# Side-chain replacements in a nanobody against a CoA-binding protein

The target was a CoA-binding protein from a Crocinitomicaceae bacterium, possibly a single domain of it.

Target sequence: MNLAKKNTVLVLGASPNFNRYSYRAVTELNQQNYDVTAVGRRNGDINGIKIHQTIPTAQYDIITVYLNVQNQRLYEQKLIQLKPKRIILNPGAENPSFEKLAHKNGIEVIVACSLVMLSLRNFELKL

The binder was a 124-residue nanobody (VHH), numbered sequentially along its chain rather than by an antibody scheme.

Starting sequence: QVQLQESGGGLVQAGGSLRLSCAASGRTDGLYLIGWFRQAPGKEREFVATVFFKNDVIVYADFVKGRFTLSRDNAKNMVYLQMNSLKPEDTAVYYCGAVRLNIGGDDLSWTIYWGQGTQVTVSS

Predicted complex (target, then binder):
């Protein structure tokens, strides 16, 4: 029995709507044994994972972003302060100015689809 | 669609080097990522190195530890994997893989293209 979680992952822009890619991402991350925190505007849960409306205080290895640039502005400084090892900007979340800011602060940014990465098993970050 | 052809595999002694090549042809514009994967007997296919075209970031599997380097020649539609300091546990069939995203409205799907693979065998 393997009780250890892979990485601690924040899904920023999570939605309780099962048709949204962020819903699928939370579900798949949980199924692949990641420690998932979901944050979004709407209350709800995703297969037992509570959606928080503010980012809980914790260390996150990976932050995957499902917010457009305008909605990202509210979080940009907090994301830098959290100092994750990696930030993934999913389709629709591309933000070149934030990429530059994150790189200046030693944070790796990938512009990629997290669902594809989970399918290919190239999502995991070995620390 | 996209065709991928690997080459450069073979038998090599531990500590040796090989350079794998992947020729991409067909509709190669707009690919989302391309890279190398491997499958040892009795194991699942695992990623080795991928490059994401949106911002040219290369991600390596942890077991690579600087021994392998992914590179591209865009003019020739070639992707390479330089493998140095090879170990017996690197023995596997190595596959070139590429992804295209199919985005339409709210629906996301993707197509994964695989080559036929090239055998790498590392003897002690």

The site on the target ran from a strand (Val109 to Ala112) through Cys113 into a largely hydrophobic helix (Leu115 to Leu120), with Tyr21, Glu94, Glu99 and Asn122 among the surrounding residues. The nanobody met it with all three CDRs and part of its framework.

All structures and binding outcomes here were predicted from modeled complexes, not measured. Each mutant carried one replacement and was compared with its parent, the best design at that point.

## Asn55 to Trp

After the replacement of Asn55 with Trp in CDR2, the predicted affinity was far lower. The binder's asparagine had hydrogen-bonded to the target's Glu99 and Val109 backbone while resting against Val111. The mutant yielded no reliable complex, but a bulky indole was probably unable to reproduce the bonding of a small amide.

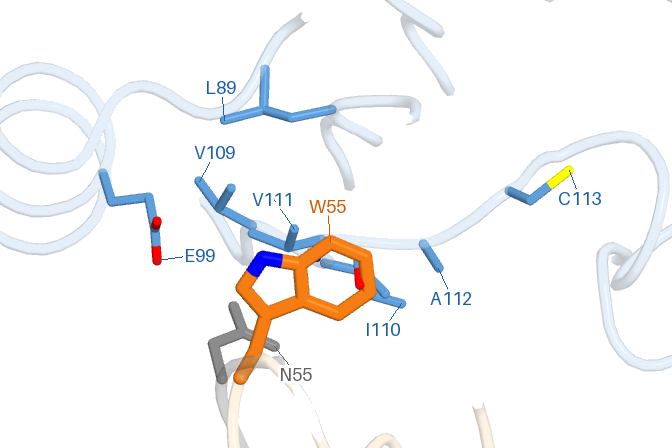
Asn55 to Trp, laid onto the parent's pose near target Glu99, Val109 and Val111, with the old side chain gray, the new one orange and target residues blue. In every panel, a dashed line is a polar contact in that particular model; a bond that most other predictions lack is treated as absent in the text.

## Asn55 to Gln

Given Gln at position 55, the binder was expected to bind worse. Glutamine kept the bonds to the target's Glu99 and Val109, added one to the Val111 backbone and touched Ile110. However, the binder's Phe52 lost contact with Ile110, suggesting that the longer amide fitted at some cost to its neighbor.

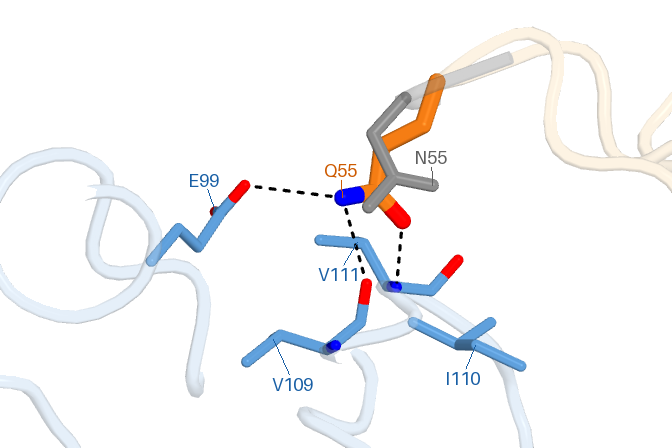
Asn55 to Gln, with target Glu99, Val109, Ile110 and Val111.

## Phe52 to Tyr

Judged against the parent, the modeled hold of the Phe52 to Tyr mutant was much looser. This CDR2 phenylalanine had lain on the target's Ile110, Ala112 and Met117. With tyrosine, no dependable binding arrangement emerged. The added hydroxyl may have been costly to bury against such a nonpolar patch.

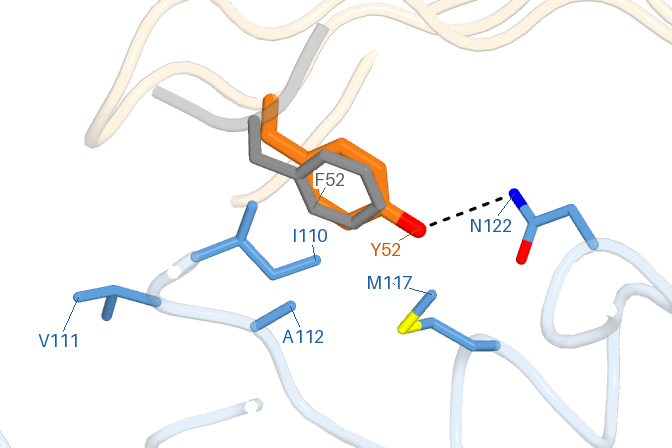
Phe52 to Tyr, with target Ile110, Ala112, Met117 and Asn122.

## Leu108 to Tyr

Predicted binding dropped when Leu108 in CDR3 became Tyr. Both residues touched the target's Tyr21 and bonded to it through their backbone, but tyrosine traded leucine's contact with Leu115 for one with Cys113. A flat, rigid ring perhaps suited this spot less well than an aliphatic chain.

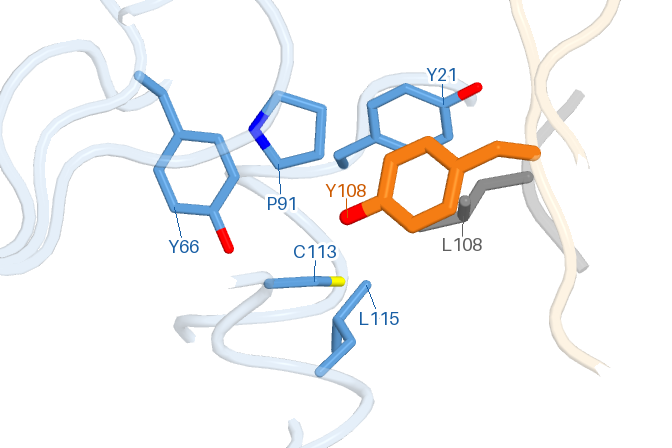
Leu108 to Tyr, with target Tyr21, Cys113 and Leu115.

## Trp110 to Met

After Trp110 in CDR3 was replaced with Met, the computed affinity was much lower. The binder's indole had covered Leu115, Val116 and Ser119 on the target's helix. The mutant could not be placed with confidence, and a thin, flexible methionine presumably could not supply the same broad surface.

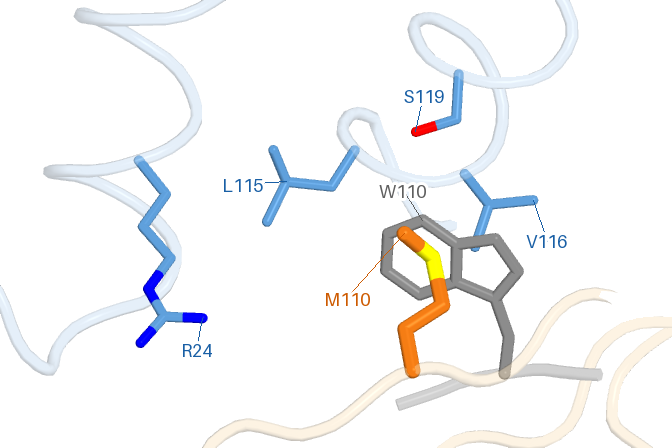
Trp110 to Met, with target Leu115, Val116 and Ser119.

## Asn55 to His

With His in place of Asn55, the binder was predicted to bind far worse. Histidine made neither of the bonds to the target's Glu99 and Val109 and only grazed Val111. The binder's Phe52 also lost Ile110, and its framework Phe47 lost Arg121. Polarity alone seemed insufficient without the geometry of an amide.

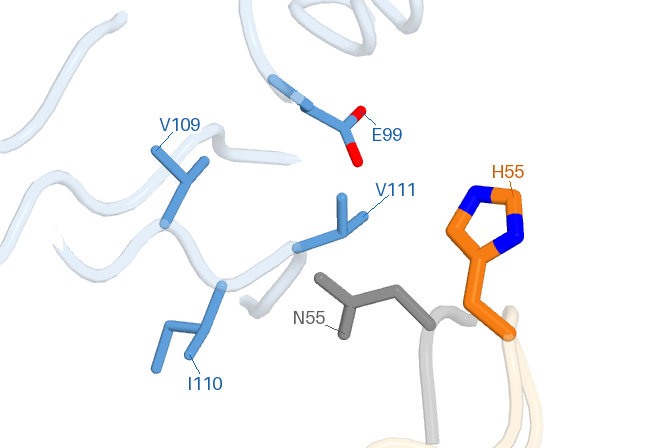
Asn55 to His, with target Glu99, Val109, Ile110 and Val111.

## Asp107 to Ser

Against the parent, the Asp107 to Ser mutant had a much firmer predicted hold. This CDR3 position bonded to the target's Tyr21 through its backbone both before and after, so its own contacts did not explain the gain. Removing a negative charge that had no salt-bridge partner may have lowered the cost of shedding water on binding. The Ser107 mutant became the parent.

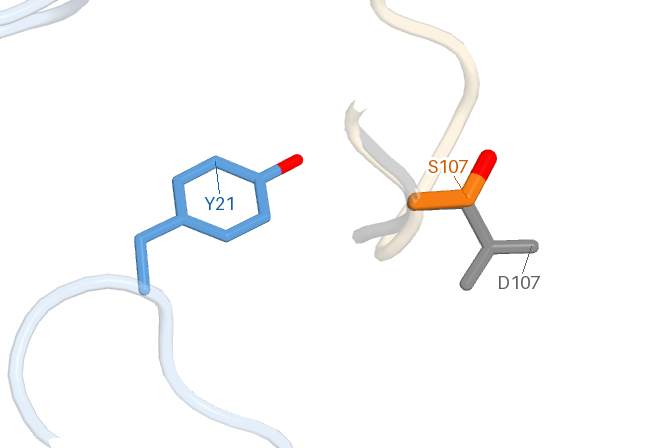
Asp107 to Ser, with target Tyr21.

## Leu101 to Met

Modeled binding stayed about level when Leu101 in CDR3 was changed to Met. Methionine kept the contact with the target's Cys113 and also reached Val116. Meanwhile, the binder's Ile103 lost its contact with Pro91, and Ser107 lost its bond to Tyr21. These changes may have offset each other, and leucine was retained.

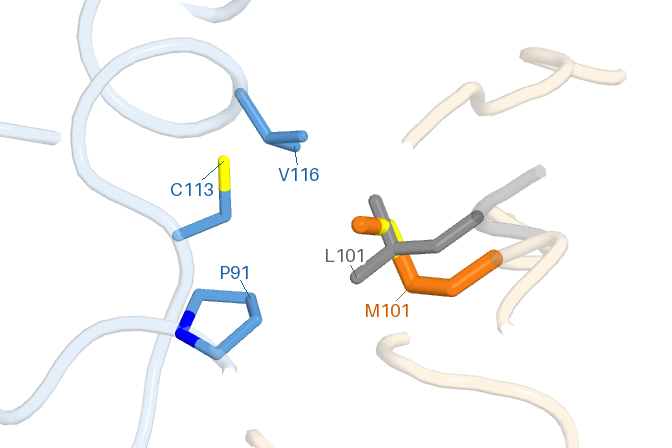
Leu101 to Met, with target Pro91, Cys113 and Val116.

## Phe52 to Leu

After the replacement of Phe52 with Leu, the predicted affinity was far lower. Leucine only brushed the target's Ile110 and Ala112 and no longer reached Met117. The binder's Asn55 also lost its bonds to Glu99 and Val109. The aromatic ring apparently both filled the hydrophobic patch and helped position the rest of CDR2.

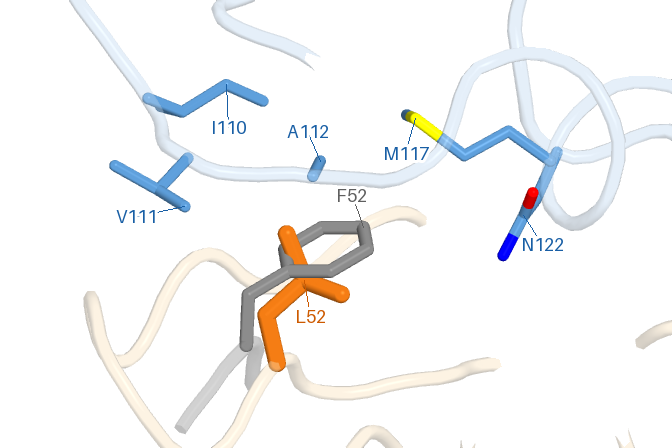
Phe52 to Leu, with target Ile110, Ala112 and Met117.

## Val99 to Ile

Given Ile in place of Val99, the binder was expected to bind much worse. This CDR3 valine had sat against Val116 on the target's helix. No trustworthy complex was obtained for the mutant, so the cause was uncertain, but there may have been no room for even one more carbon.

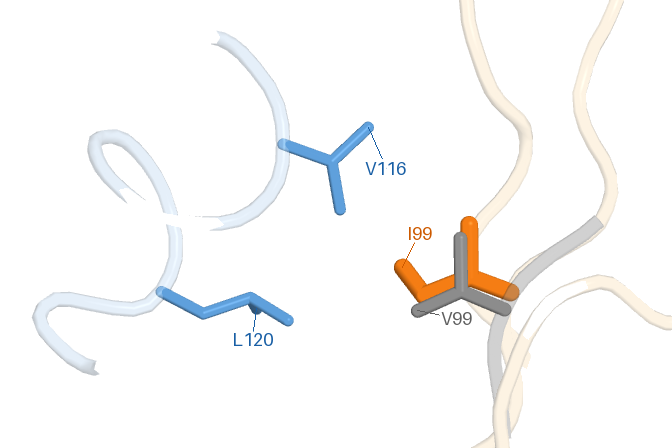
Val99 to Ile, with target Val116 and Leu120.

## Asn55 to Met

Compared with the parent, the Asn55 to Met mutant's computed hold was far looser. In this parent, asparagine bonded to the target's Glu99 and to the backbone of Val109 and Val111. Methionine touched Ile110 and Val111 but made none of those bonds, while the binder's Phe52 lost Ile110 and its Lys54 lost Val111. Nonpolar contact seemed a poor substitute for pairing with the strand's backbone.

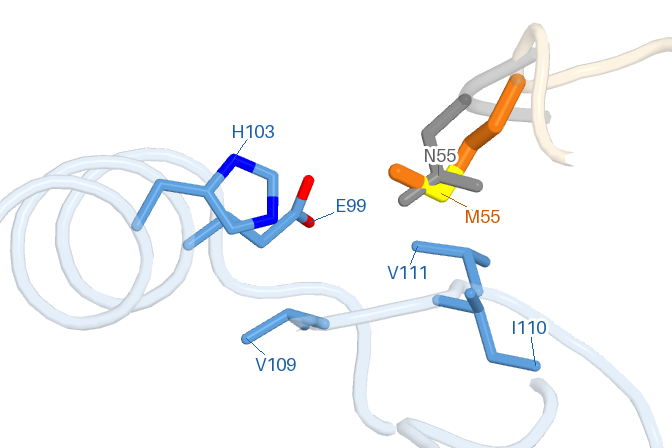
Asn55 to Met, with target Glu99, Val109, Ile110 and Val111.

## Phe52 to Tyr alongside Ser107

Predicted binding dropped sharply when Phe52 to Tyr was tried on the Ser107 parent. This time the complex could be modeled: tyrosine kept the contacts with the target's Ile110, Ala112 and Met117 and added a hydrogen bond to Asn122. The binder's Asn55, however, lost its bond to the Val111 backbone. Accommodating the hydroxyl may have shifted CDR2 and cost more than the new bond returned.

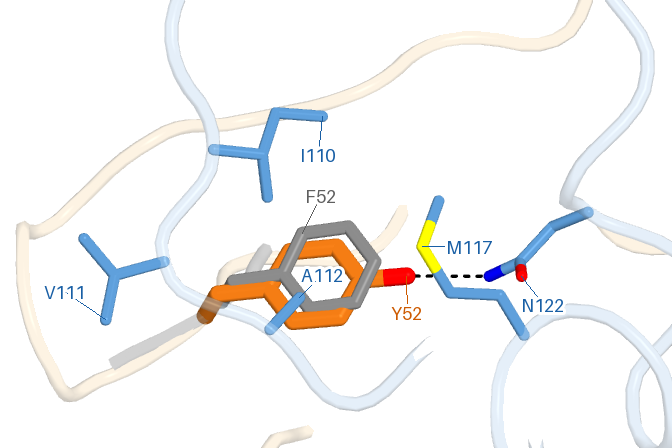
Phe52 to Tyr, with target Ile110, Val111, Ala112, Met117 and Asn122.

## Phe52 to Trp

After Phe52 was replaced with Trp, the modeled affinity was about the same. Tryptophan covered the target's Ile110, Ala112 and Met117 and extended to Val116, which the binder's Tyr32 ceased to touch. The patch thus appeared to accept a larger ring, pointing to the hydroxyl rather than bulk as tyrosine's problem. Phenylalanine was kept.

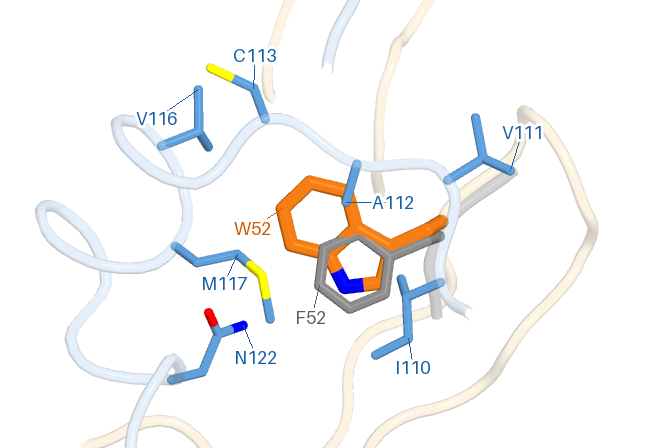
Phe52 to Trp, with target Ile110, Ala112, Val116 and Met117.

## Ser107 to Lys

With Lys in place of Ser107, the binder was predicted to bind much as before. The backbone bond to the target's Tyr21 persisted, although the binder's Val99 lost contact with Val116. That a long, positive side chain did as well as serine suggested that the earlier gain came from removing aspartate. Serine stayed.

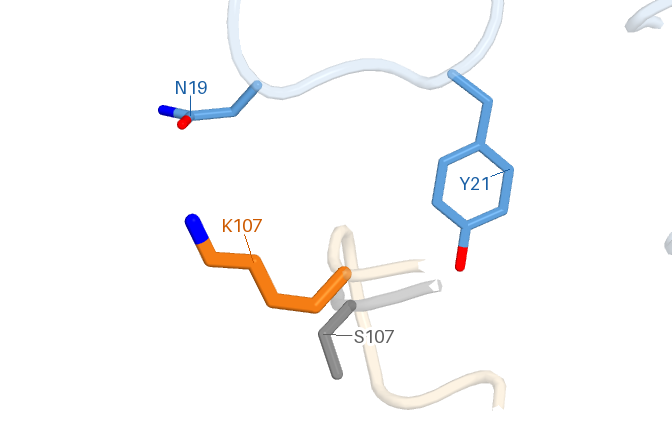
Ser107 to Lys, with target Asn19 and Tyr21.

## Tyr32 to His

Judged against the parent, the Tyr32 to His mutant's predicted hold was much firmer. This CDR1 tyrosine had touched the target's Ala112, Cys113 and Val116 and hydrogen-bonded to the Cys113 backbone. Histidine kept all of this except the Val116 contact, so the gain did not come from a new interaction at this position. The smaller ring may have made the same bond with less crowding. This mutant, carrying His32 and Ser107, became the parent.

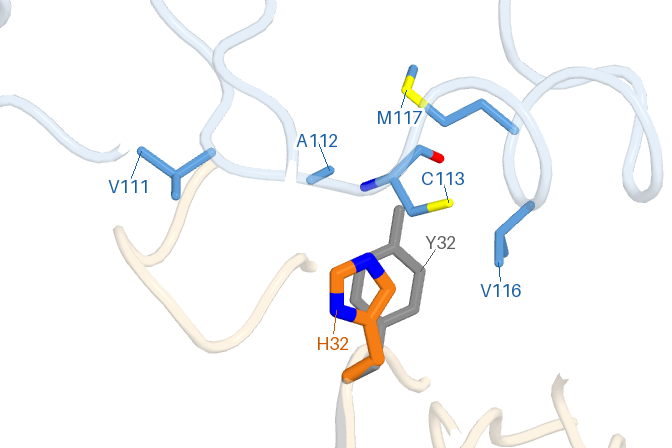
Tyr32 to His, with target Ala112, Cys113 and Val116.

## Leu108 to Met

Computed binding stayed roughly level when Leu108 became Met. In this parent, leucine touched the target's Tyr21 and bonded through its backbone to Arg24. Methionine lost that bond but lay against Tyr21, Cys113 and Leu115. A flexible aliphatic chain seemed acceptable where tyrosine had been unfavorable, but it offered no advantage and was not carried forward.

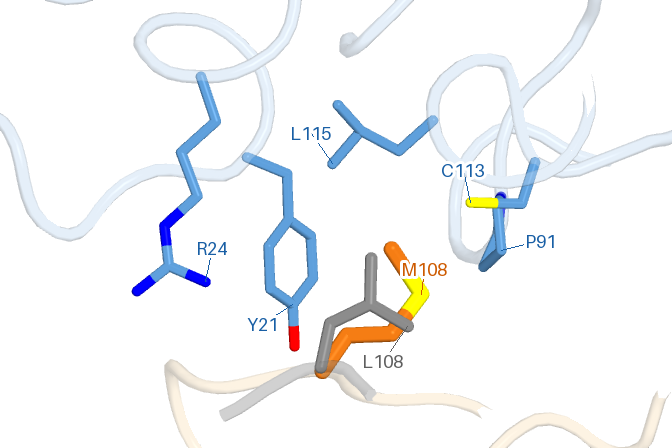
Leu108 to Met, with target Tyr21, Arg24, Cys113 and Leu115.

## Ser107 to Thr

After the replacement of Ser107 with Thr, the predicted affinity was essentially unchanged. The backbone bond to the target's Tyr21 remained, and the binder's Phe47 regained contact with Arg121. This again fitted a position that worked through its main chain and tolerated varied side chains. Serine was retained.

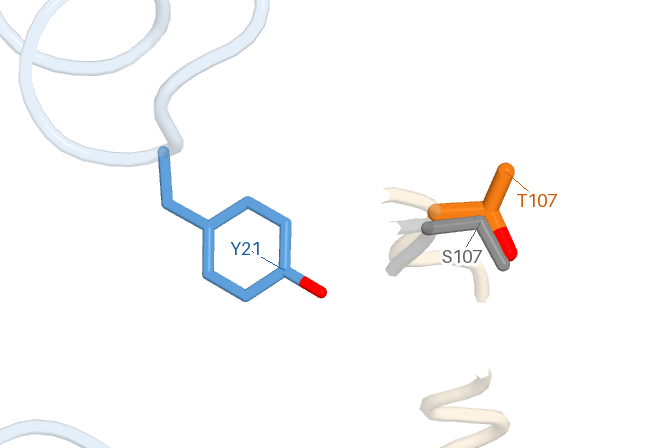
Ser107 to Thr, with target Tyr21.

## Leu33 to Asp

Given Asp in place of Leu33 in CDR1, the binder was expected to bind about as well. Leucine had rested on the target's Leu120, whereas aspartate made only a glancing contact with Val116, and the binder's Thr50 lost its bond to Asn122. The contacts did not explain why these losses cost so little, although the binder's Phe37 had also covered Leu120. Leucine stayed.

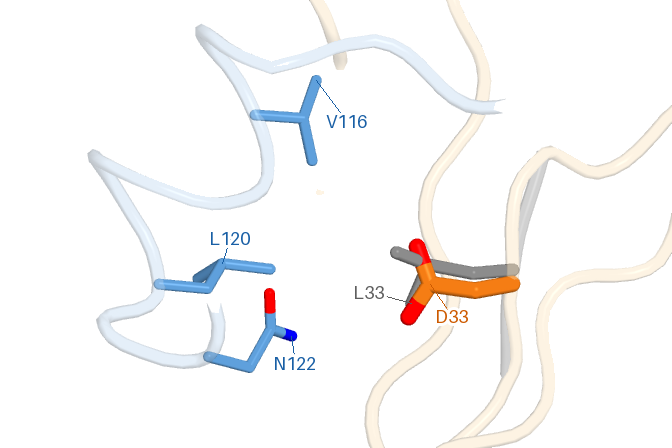
Leu33 to Asp, with target Val116, Leu120 and Asn122.

## The final design

The best design carried Tyr32 to His and Asp107 to Ser. Its interface was modeled with confidence, and it was predicted to bind far better than the starting nanobody.

Final sequence: QVQLQESGGGLVQAGGSLRLSCAASGRTDGLHLIGWFRQAPGKEREFVATVFFKNDVIVYADFVKGRFTLSRDNAKNMVYLQMNSLKPEDTAVYYCGAVRLNIGGDSLSWTIYWGQGTQVTVSS

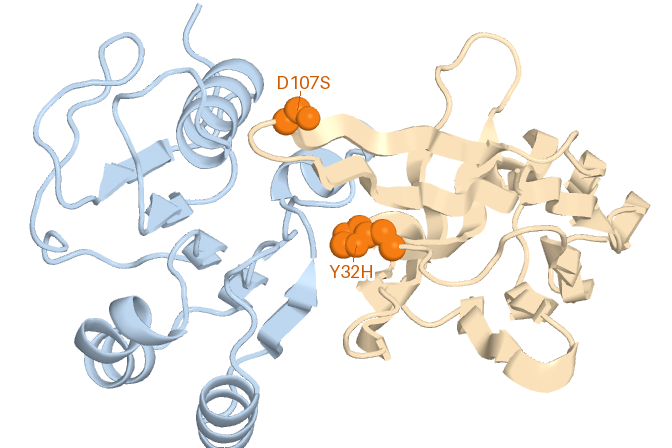
The final complex, with the target pale blue, the binder pale orange and the side chains that differ from the start as orange spheres.

## What the target wanted from a binder

The predictions favored a close fit of CDR2 against the target's strand. Binder position 55 did best with asparagine, bonding to Glu99 and the strand backbone, while Gln, His, Met and Trp were all worse. Position 52 needed a large, mostly nonpolar ring, Phe or Trp, over Ile110, Ala112 and Met117. Leu and Tyr were replacements to avoid.

On the target's helix, the models favored the binder's broad Trp110 over methionine and its compact Val99 over isoleucine. Binder positions 101 and 108 accepted either Leu or Met, though tyrosine at 108 was unfavorable, and position 33 tolerated even aspartate. The binder's salt bridge from Lys54 to the target's Glu94 and its framework contacts through Phe37, Phe47 and Asp62 were present in the final design, but those residues were never replaced.

At binder position 32, the predictions preferred histidine to tyrosine for bonding to the target's Cys113 backbone. At position 107, beside the target's Tyr21, they favored avoiding aspartate, with Ser, Thr and Lys serving about equally. Neither gain involved a new contact at the replaced residue, and added hydrogen bonds elsewhere did not improve predicted binding when neighboring contacts were lost.